Substitutions in a minibinder against immunoglobulin superfamily member 3

The target is an Ig-like C2-type domain of human immunoglobulin superfamily member 3. Its modelled binding site lies along the strands and adjoining loops at one edge of the fold. The binder is a 90-residue miniprotein.

Target sequence: PDSLQTTAMPQTLHRVEQDPLELTCEVASETIQHSHLSVAWLRQKVGEKPVEVISLSRDFMLHSSSEYAQRQSLGEVRLDKLGRTTFRLTIFHLQPSDQGEFYCEAAEWIQDPDGSWYAM

Starting binder sequence: MRRLGLFRVRRELARKIFKEVGEYVEHPVAPVWSAEEVDIEVLEDDKGFVVLFYNYDYERNRPRVFVDVIKKSERSEEFIRELVEALRSQ

Predicted complex (target, then binder):
């Protein structure tokens, strides 16, 4: 398969009216060394290609599709690395256009001795 | 947003609830449910409700979350209240 097995989990929410939506992706990885994980959160509506909500590259660079780019730049859509294998999507001001099936995809990247990276 | 509840239900009930919630949102198609149990989270803010369905399908590697956004109205408020009460009384 092209990605590691992942699990999206609910979080305990202690809420005031303006709290964001938070989803957590836990990546199943047996490699502990200095490997890097890339993670992408996607939203899919039936009959359409998935839309990238926000992703984090192996070099810790954030990217969003054009649909989410402005909200990402405003801090309304965020991706936080909470640990080596735990990543949190945060969406403020959830809109009807955010409806759909959300999932995360992850890949593990291993650095060769020459400094180049390859995906497992 | 404020959590009104988090419930674990069997797949068959989750499908029924998803269909009922779908009458209050623009849903493209009913999802494929592979997990035997589904977590349902119901959230509220000043503008509406959000209902999340956590479908873990490790056999197909499809651990996905369906997110439904419902605008507040007299009908949706009553529907959500009745839904949460029914799920709490299980």
């Amino acid at each position: 398969p092209d990605s590691l097995q992942t699990t999206a989990m609910p979080q305990t929410l202690h809420r005031v009216e303006q709290d964001p939506l938070e989803l957590t992706c836990e990546v199943a990885s047996e490699t502990i060394q200095h490997s890097h994980l890339s993670v992408a959160w996607l939203r899919q509506k039936v009959g359409e290609k998935p839309v990238e909500v926000i992703s984090l590259s192996r070099d810790f660079m954030l990217h969003s599709s054009s649909e989410y780019a402005q909200r990402q730049s405003l801090g309304e859509v965020r991706l936080d690395k909470l640990g080596r294998t735990t990543f949190r999507l945060t969406i403020f001001h959830l809109q009807p256009s955010d409806q759909g099936e959300f999932y995360c995809e992850a890949a593990e990247w291993i650095q060769d001795p020459d400094g180049s990276w390859y995906a497992m | 947003m404020r959590r009104l509840g988090l419930f674990r239900v069997r797949r068959e009930l989750a499908r029924k609830i998803f269909k009922e919630v779908g009458e209050y949102v623009e849903h493209p198609v009913a999802p494929v449910w592979s997990a035997e149990e589904v977590d349902i989270e119901v959230l509220e803010d000043d503008k509406g409700f959000v209902v999340l369905f956590y479908n873990y399908d490790y056999e197909r590697n499809r651990p996905r979350v369906f997110v439904d956004v419902i605008k507040k109205s007299e009908r949706s408020e009553e529907f959500i209240r009745e839904l949460v009460e029914a799920l709490r009384s299980q």

In the starting complex, the binder's fourth strand pairs through backbone hydrogen bonds with target G100 and F102, while its third strand rests against target L21 and L94. All structures and binding outcomes here are computed predictions, not measurements. Each variant is built on, and compared with, the best design so far, called the incumbent.

The first variant carries R62K, in the binder's fourth strand, where the arginine has no steady target contact. For binding to the target, R62K is predicted to be essentially inconsequential. The lysine only grazes target E105, and preserving the positive charge probably leaves this margin of the interface little changed. The starting design remains the incumbent.

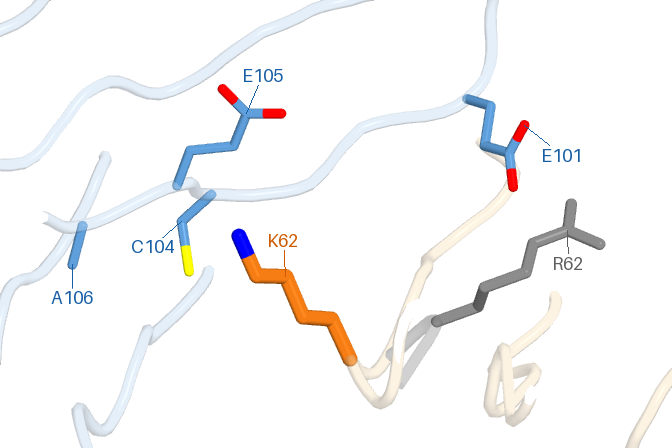
Binder substitution R62K, with the old side chain in gray, the new one in orange, and target E101, C104, E105 and A106 in blue. These views use one predicted model apiece and draw its polar contacts as dashes; only those that persist from model to model count as bonds in the text.

Y56T replaces a third-strand tyrosine that makes no consistent contact with the target. It leaves the binder's modelled hold about as it was. The threonine makes no consistent contact either, suggesting that the interface does not rely on the ring. The substitution is not kept.

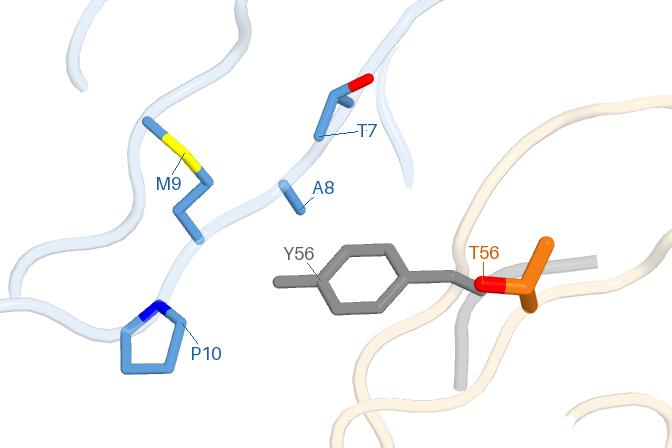
Binder Y56T with target T7, A8, M9 and P10.

V67Q alters a fourth-strand valine whose backbone pairs with target G100 and whose side chain lies against target F102. Should it be made, recognition of the target is expected to deteriorate. The variant cannot be placed on the target with confidence, so its contacts are unknown. A longer, polar amide is plausibly a poor substitute for a compact nonpolar group beside an aromatic ring. Valine stays.

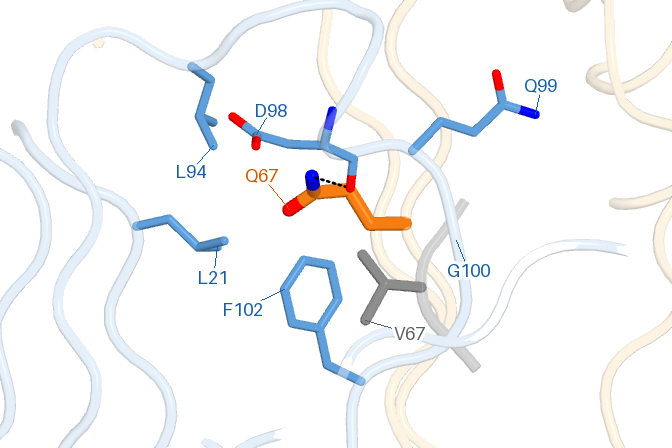
Binder V67Q with target L21, L94, G100, F102 and their neighbours.

G48Y adds an aromatic side chain to the third strand, at a glycine with no steady target contact. According to the prediction, this variant binds far better than the incumbent. The tyrosine lies against target P96. Aromatic faces pack well with proline rings, and covering this nonpolar surface probably accounts for the gain, although replacing glycine may also steady the strand. G48Y is carried forward.

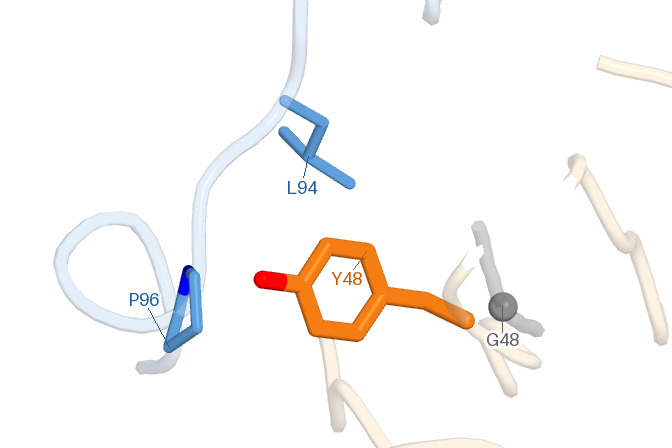
Binder G48Y with target L94 and P96.

V65H changes the fourth-strand valine whose backbone hydrogen-bonds to that of target F102. For binding, it is predicted to be harmful. The histidine keeps that bond and touches target L23, but the binder shifts. Binder L52 moves from target L21 to L23, binder P63 meets target C104, and binder D68 hydrogen-bonds to target Q99. The larger, polar ring may force a less favorable seating despite these new contacts, and it is not retained.

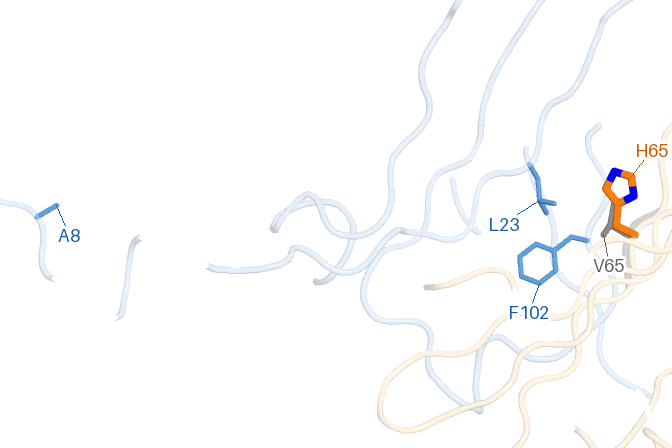
Binder V65H with target A8, L23 and F102.

M1Q+V67T changes two binder positions. In the incumbent, the N-terminal methionine forms backbone hydrogen bonds with target V16 and D19 and rests on target L21 and L94, while the valine engages target G100 and F102. The pair leaves the predicted hold much looser and is set aside. No reliable bound arrangement emerges. Both substitutions bring polar groups to nonpolar contacts, a likely cost, but their effects cannot be separated.

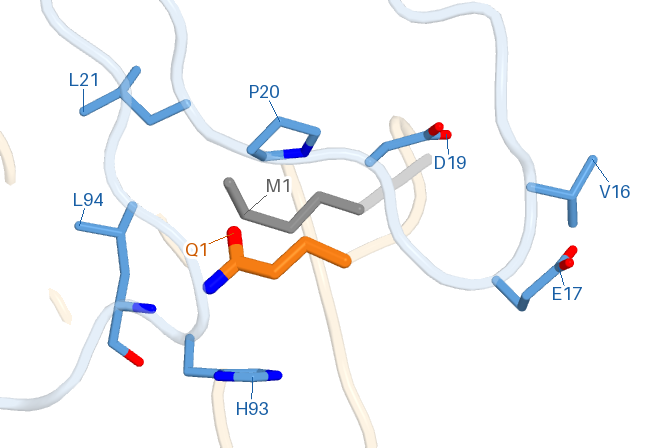
Binder M1Q with target residues including V16, D19, L21 and L94.

P63Q+V69T alters two fourth-strand residues, a proline touching target T6, T7 and A8 and a valine touching target P96 and Q99. With both made, recognition is expected to deteriorate sharply. The glutamine retains only target T7, and the threonine merely brushes target L94, Q95 and Q99, although binder D68 gains a hydrogen bond to target Q99. Thinner packing at either position could be responsible. Neither substitution is kept.

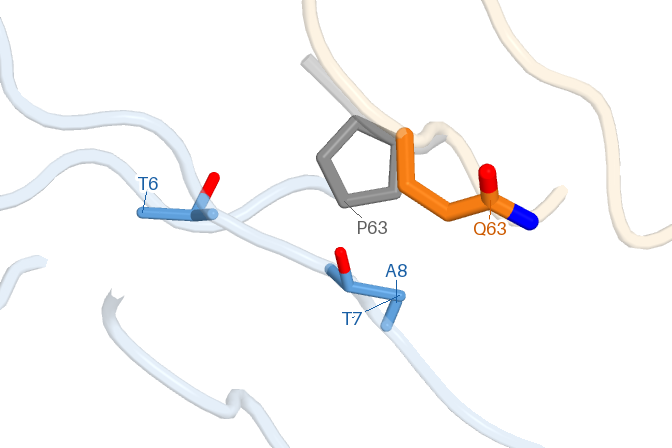
Binder P63Q with target T6, T7 and A8.

L52F enlarges the third-strand leucine that sits against target L21. The variant is computed to bind far worse than the incumbent. The phenylalanine reaches both target L21 and L23, but binder M1 loses its contact with target L21. The ring may crowd a patch shared by several binder side chains, so that extra nonpolar bulk displaces a neighbour. Leucine stays.

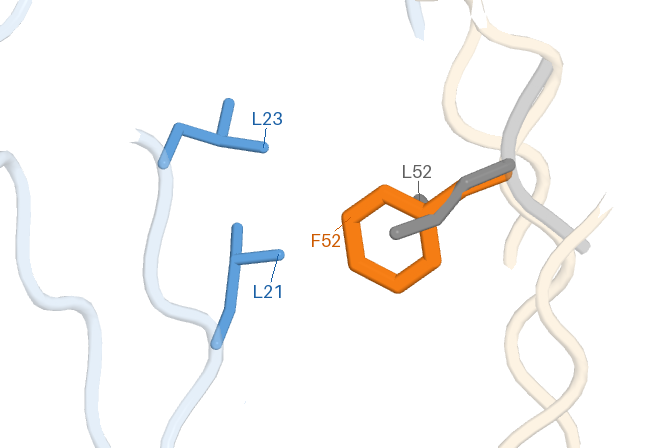
Binder L52F with target L21 and L23.

V65K places a lysine at the valine that pairs with the backbone of target F102. It is predicted to be very harmful to binding. The pairing survives, and the lysine touches target L23 and hydrogen-bonds to the backbone of target T24. The binder again shifts, with its D68 bonding to target Q99. As with histidine, a larger polar side chain seems ill suited here, and partly burying a charge could add to the penalty. The incumbent is unchanged.

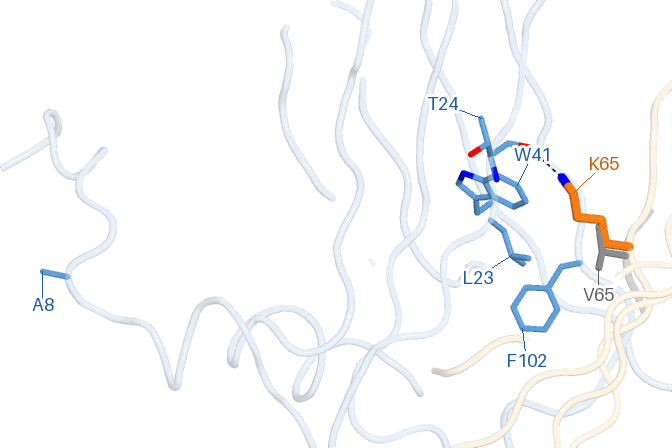
Binder V65K with target A8, L23, T24, W41 and F102.

V69I adds one carbon to the fourth-strand valine that contacts target P96 and Q99. It leaves the modelled hold tighter than the incumbent's. The isoleucine keeps both contacts, reaches target L94 and D98, and makes a backbone hydrogen bond to target Q99. It probably fills the space along this target loop more completely while preserving the beta-branched shape that suits a strand. V69I joins G48Y in the incumbent.

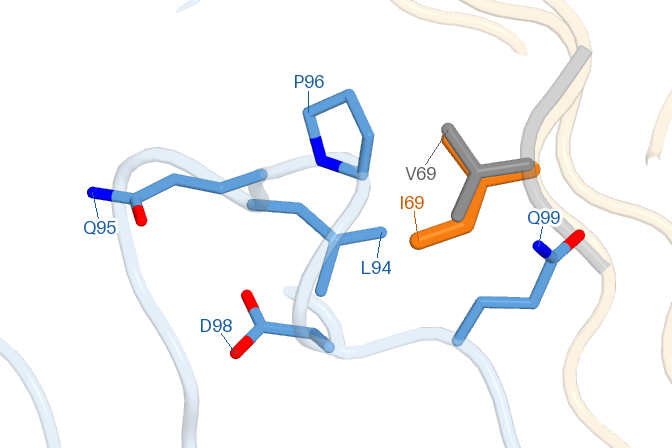
Binder V69I with target L94, Q95, P96, D98 and Q99.

M1N+V67E replaces the methionine, which now has a backbone hydrogen bond to target D19 and lies on target L21 and L94, together with the valine at target G100 and F102. Should both be made, recognition is expected to deteriorate greatly. The bound position becomes too uncertain to assign contacts. Lost nonpolar packing and a charge beside target F102 are plausible causes, but neither substitution can be blamed alone. Both are dropped.

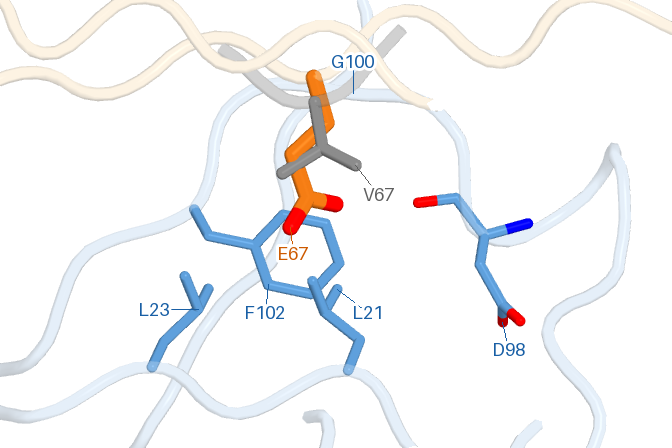
Binder V67E, with the variant laid onto the earlier design's pose, beside target L21, L23, D98, G100 and F102.

N61D introduces a negative charge at a fourth-strand asparagine with no stable target contact. According to the prediction, the variant binds about as well as the incumbent. The aspartate also stays clear of the target, which probably explains why the charge is tolerated. It is not carried forward.

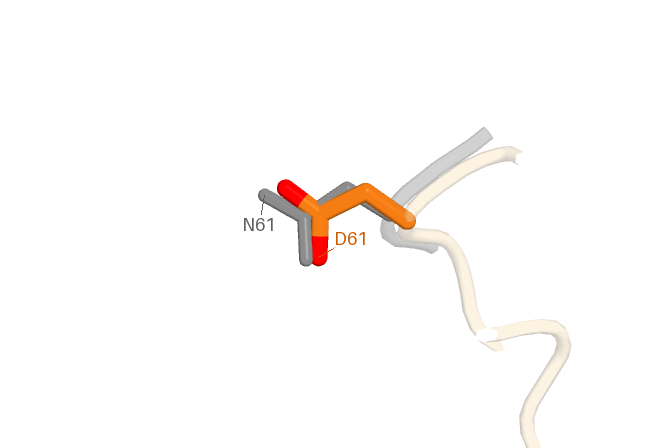
Binder N61D, with no target residue close enough to be drawn.

M1K changes only the terminal methionine, with its backbone bond to target D19 and its packing against target L21 and L94. For binding, it is predicted to be severely harmful. The lysine keeps a backbone bond to target D19 and touches target D19 and L94, but no longer covers target L21. The side chains are similar in length, so methionine's uncharged, nonpolar end is probably what matters. Methionine stays.

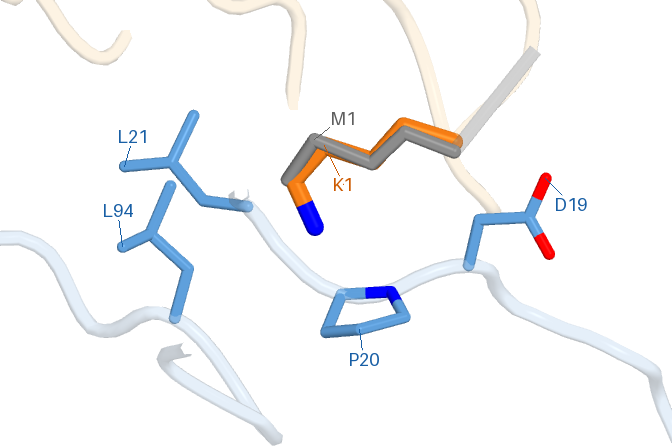
Binder M1K with target D19, P20, L21 and L94.

L52V+R60I shortens the leucine on target L21 and replaces a loop arginine that only skims target Y103 and E105. The pair leaves the computed hold looser and is not kept. The valine scarcely reaches target L21, the isoleucine has no steady contact, and the binder shifts so that its Y54 and V65 meet target L23. Taken with L52F, this suggests that leucine is a good fit in size, although R60I may contribute to the loss.

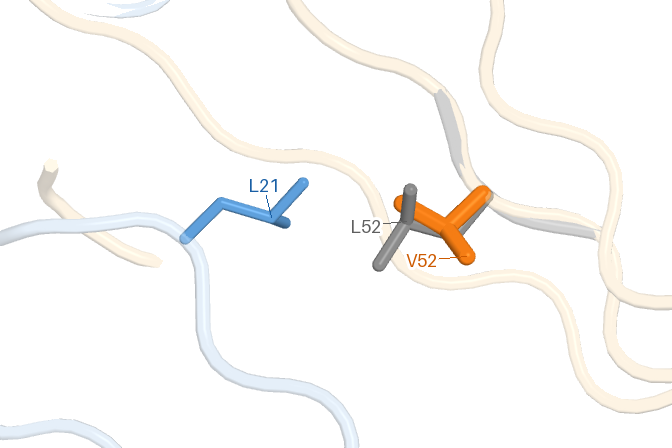
Binder L52V beside target L21, with the old binder laid onto the new pose.

V29L+R64V changes a loop valine with no steady target contact in the incumbent, and a fourth-strand arginine that hydrogen-bonds to target Q44, lies against target E101 and Y103, and forms a salt bridge with that glutamate. With both made, recognition is expected to improve. The leucine settles against target Q99 and G100, while the new valine retains only the packing with target E101. Binder H27 gains a backbone hydrogen bond to target Q99, and binder D57 comes near the like charge of target E101. The new loop contacts, or valine's preference for strands, may outweigh the lost polar interactions, but neither substitution is tested alone. Both enter the incumbent.

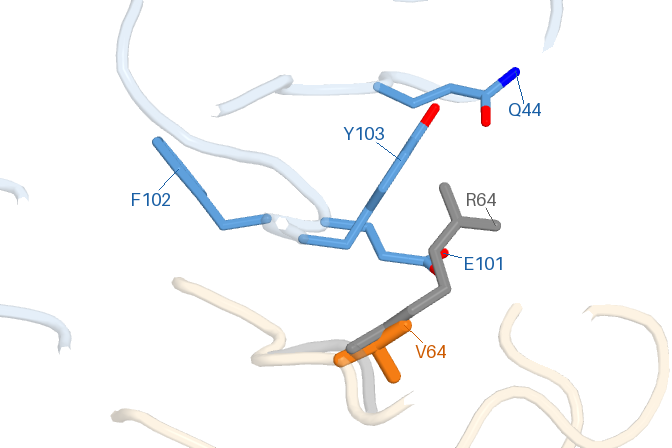
Binder R64V with target Q44, E101, F102 and Y103.

D46N neutralizes a loop aspartate that lies against target E17, which is also negatively charged. The variant is predicted to bind about the same as the incumbent. The asparagine leaves target E17 and only grazes target Q18, so relief of repulsion may be offset by lost packing. Aspartate is retained.

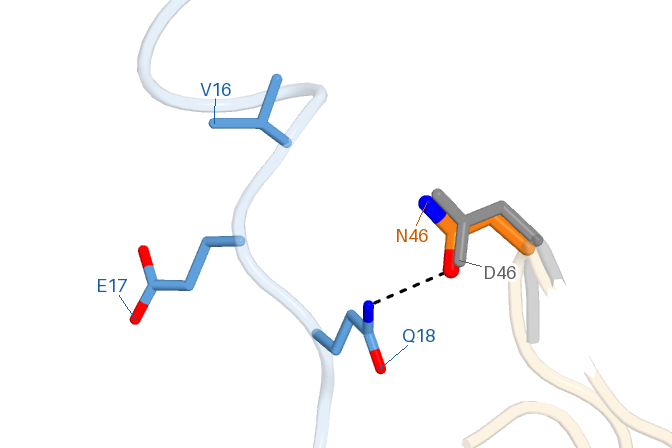
Binder D46N with target V16, E17 and Q18.

The best design overall is G48Y+V69I+V29L+R64V. It is predicted to bind far better than the starting design, and its interface is modelled with confidence.

Final binder sequence: MRRLGLFRVRRELARKIFKEVGEYVEHPLAPVWSAEEVDIEVLEDDKYFVVLFYNYDYERNRPVVFVDIIKKSERSEEFIRELVEALRSQ

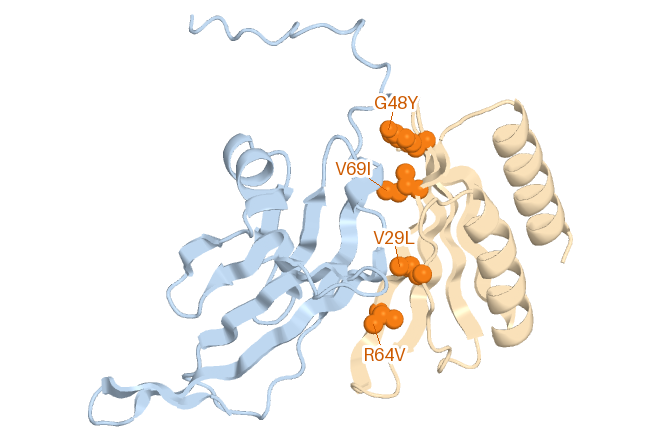
The final complex, with the target in pale blue, the binder in pale orange, and the side chains that differ from the start as orange spheres.

The predictions favor a binder that pairs a strand with the backbone of target G100 and F102 and surrounds that pairing with closely fitted nonpolar side chains. Valine is preferred over the alternatives tried at binder positions 65 and 67, which make the pairing. Binder M1 and L52 cover target L21, and binder M1 and V50 cover target L94. Around target P96, tyrosine at binder position 48 gives the largest predicted gain, and isoleucine at 69 adds to it. Leucine at binder position 29 and valine at 64 are favored as a pair, even at the cost of a salt bridge.

The predictions disfavor polar or charged replacements at binder positions 1, 65 and 67, and an aromatic ring at 52, where a smaller side chain may also be costly. The substitutions tried at binder positions 46, 56, 61 and 62 matter little. Added hydrogen bonds do not rescue variants that disturb the nonpolar centre, so the modelled interface appears to reward well-sized hydrophobic packing around an intact strand pair.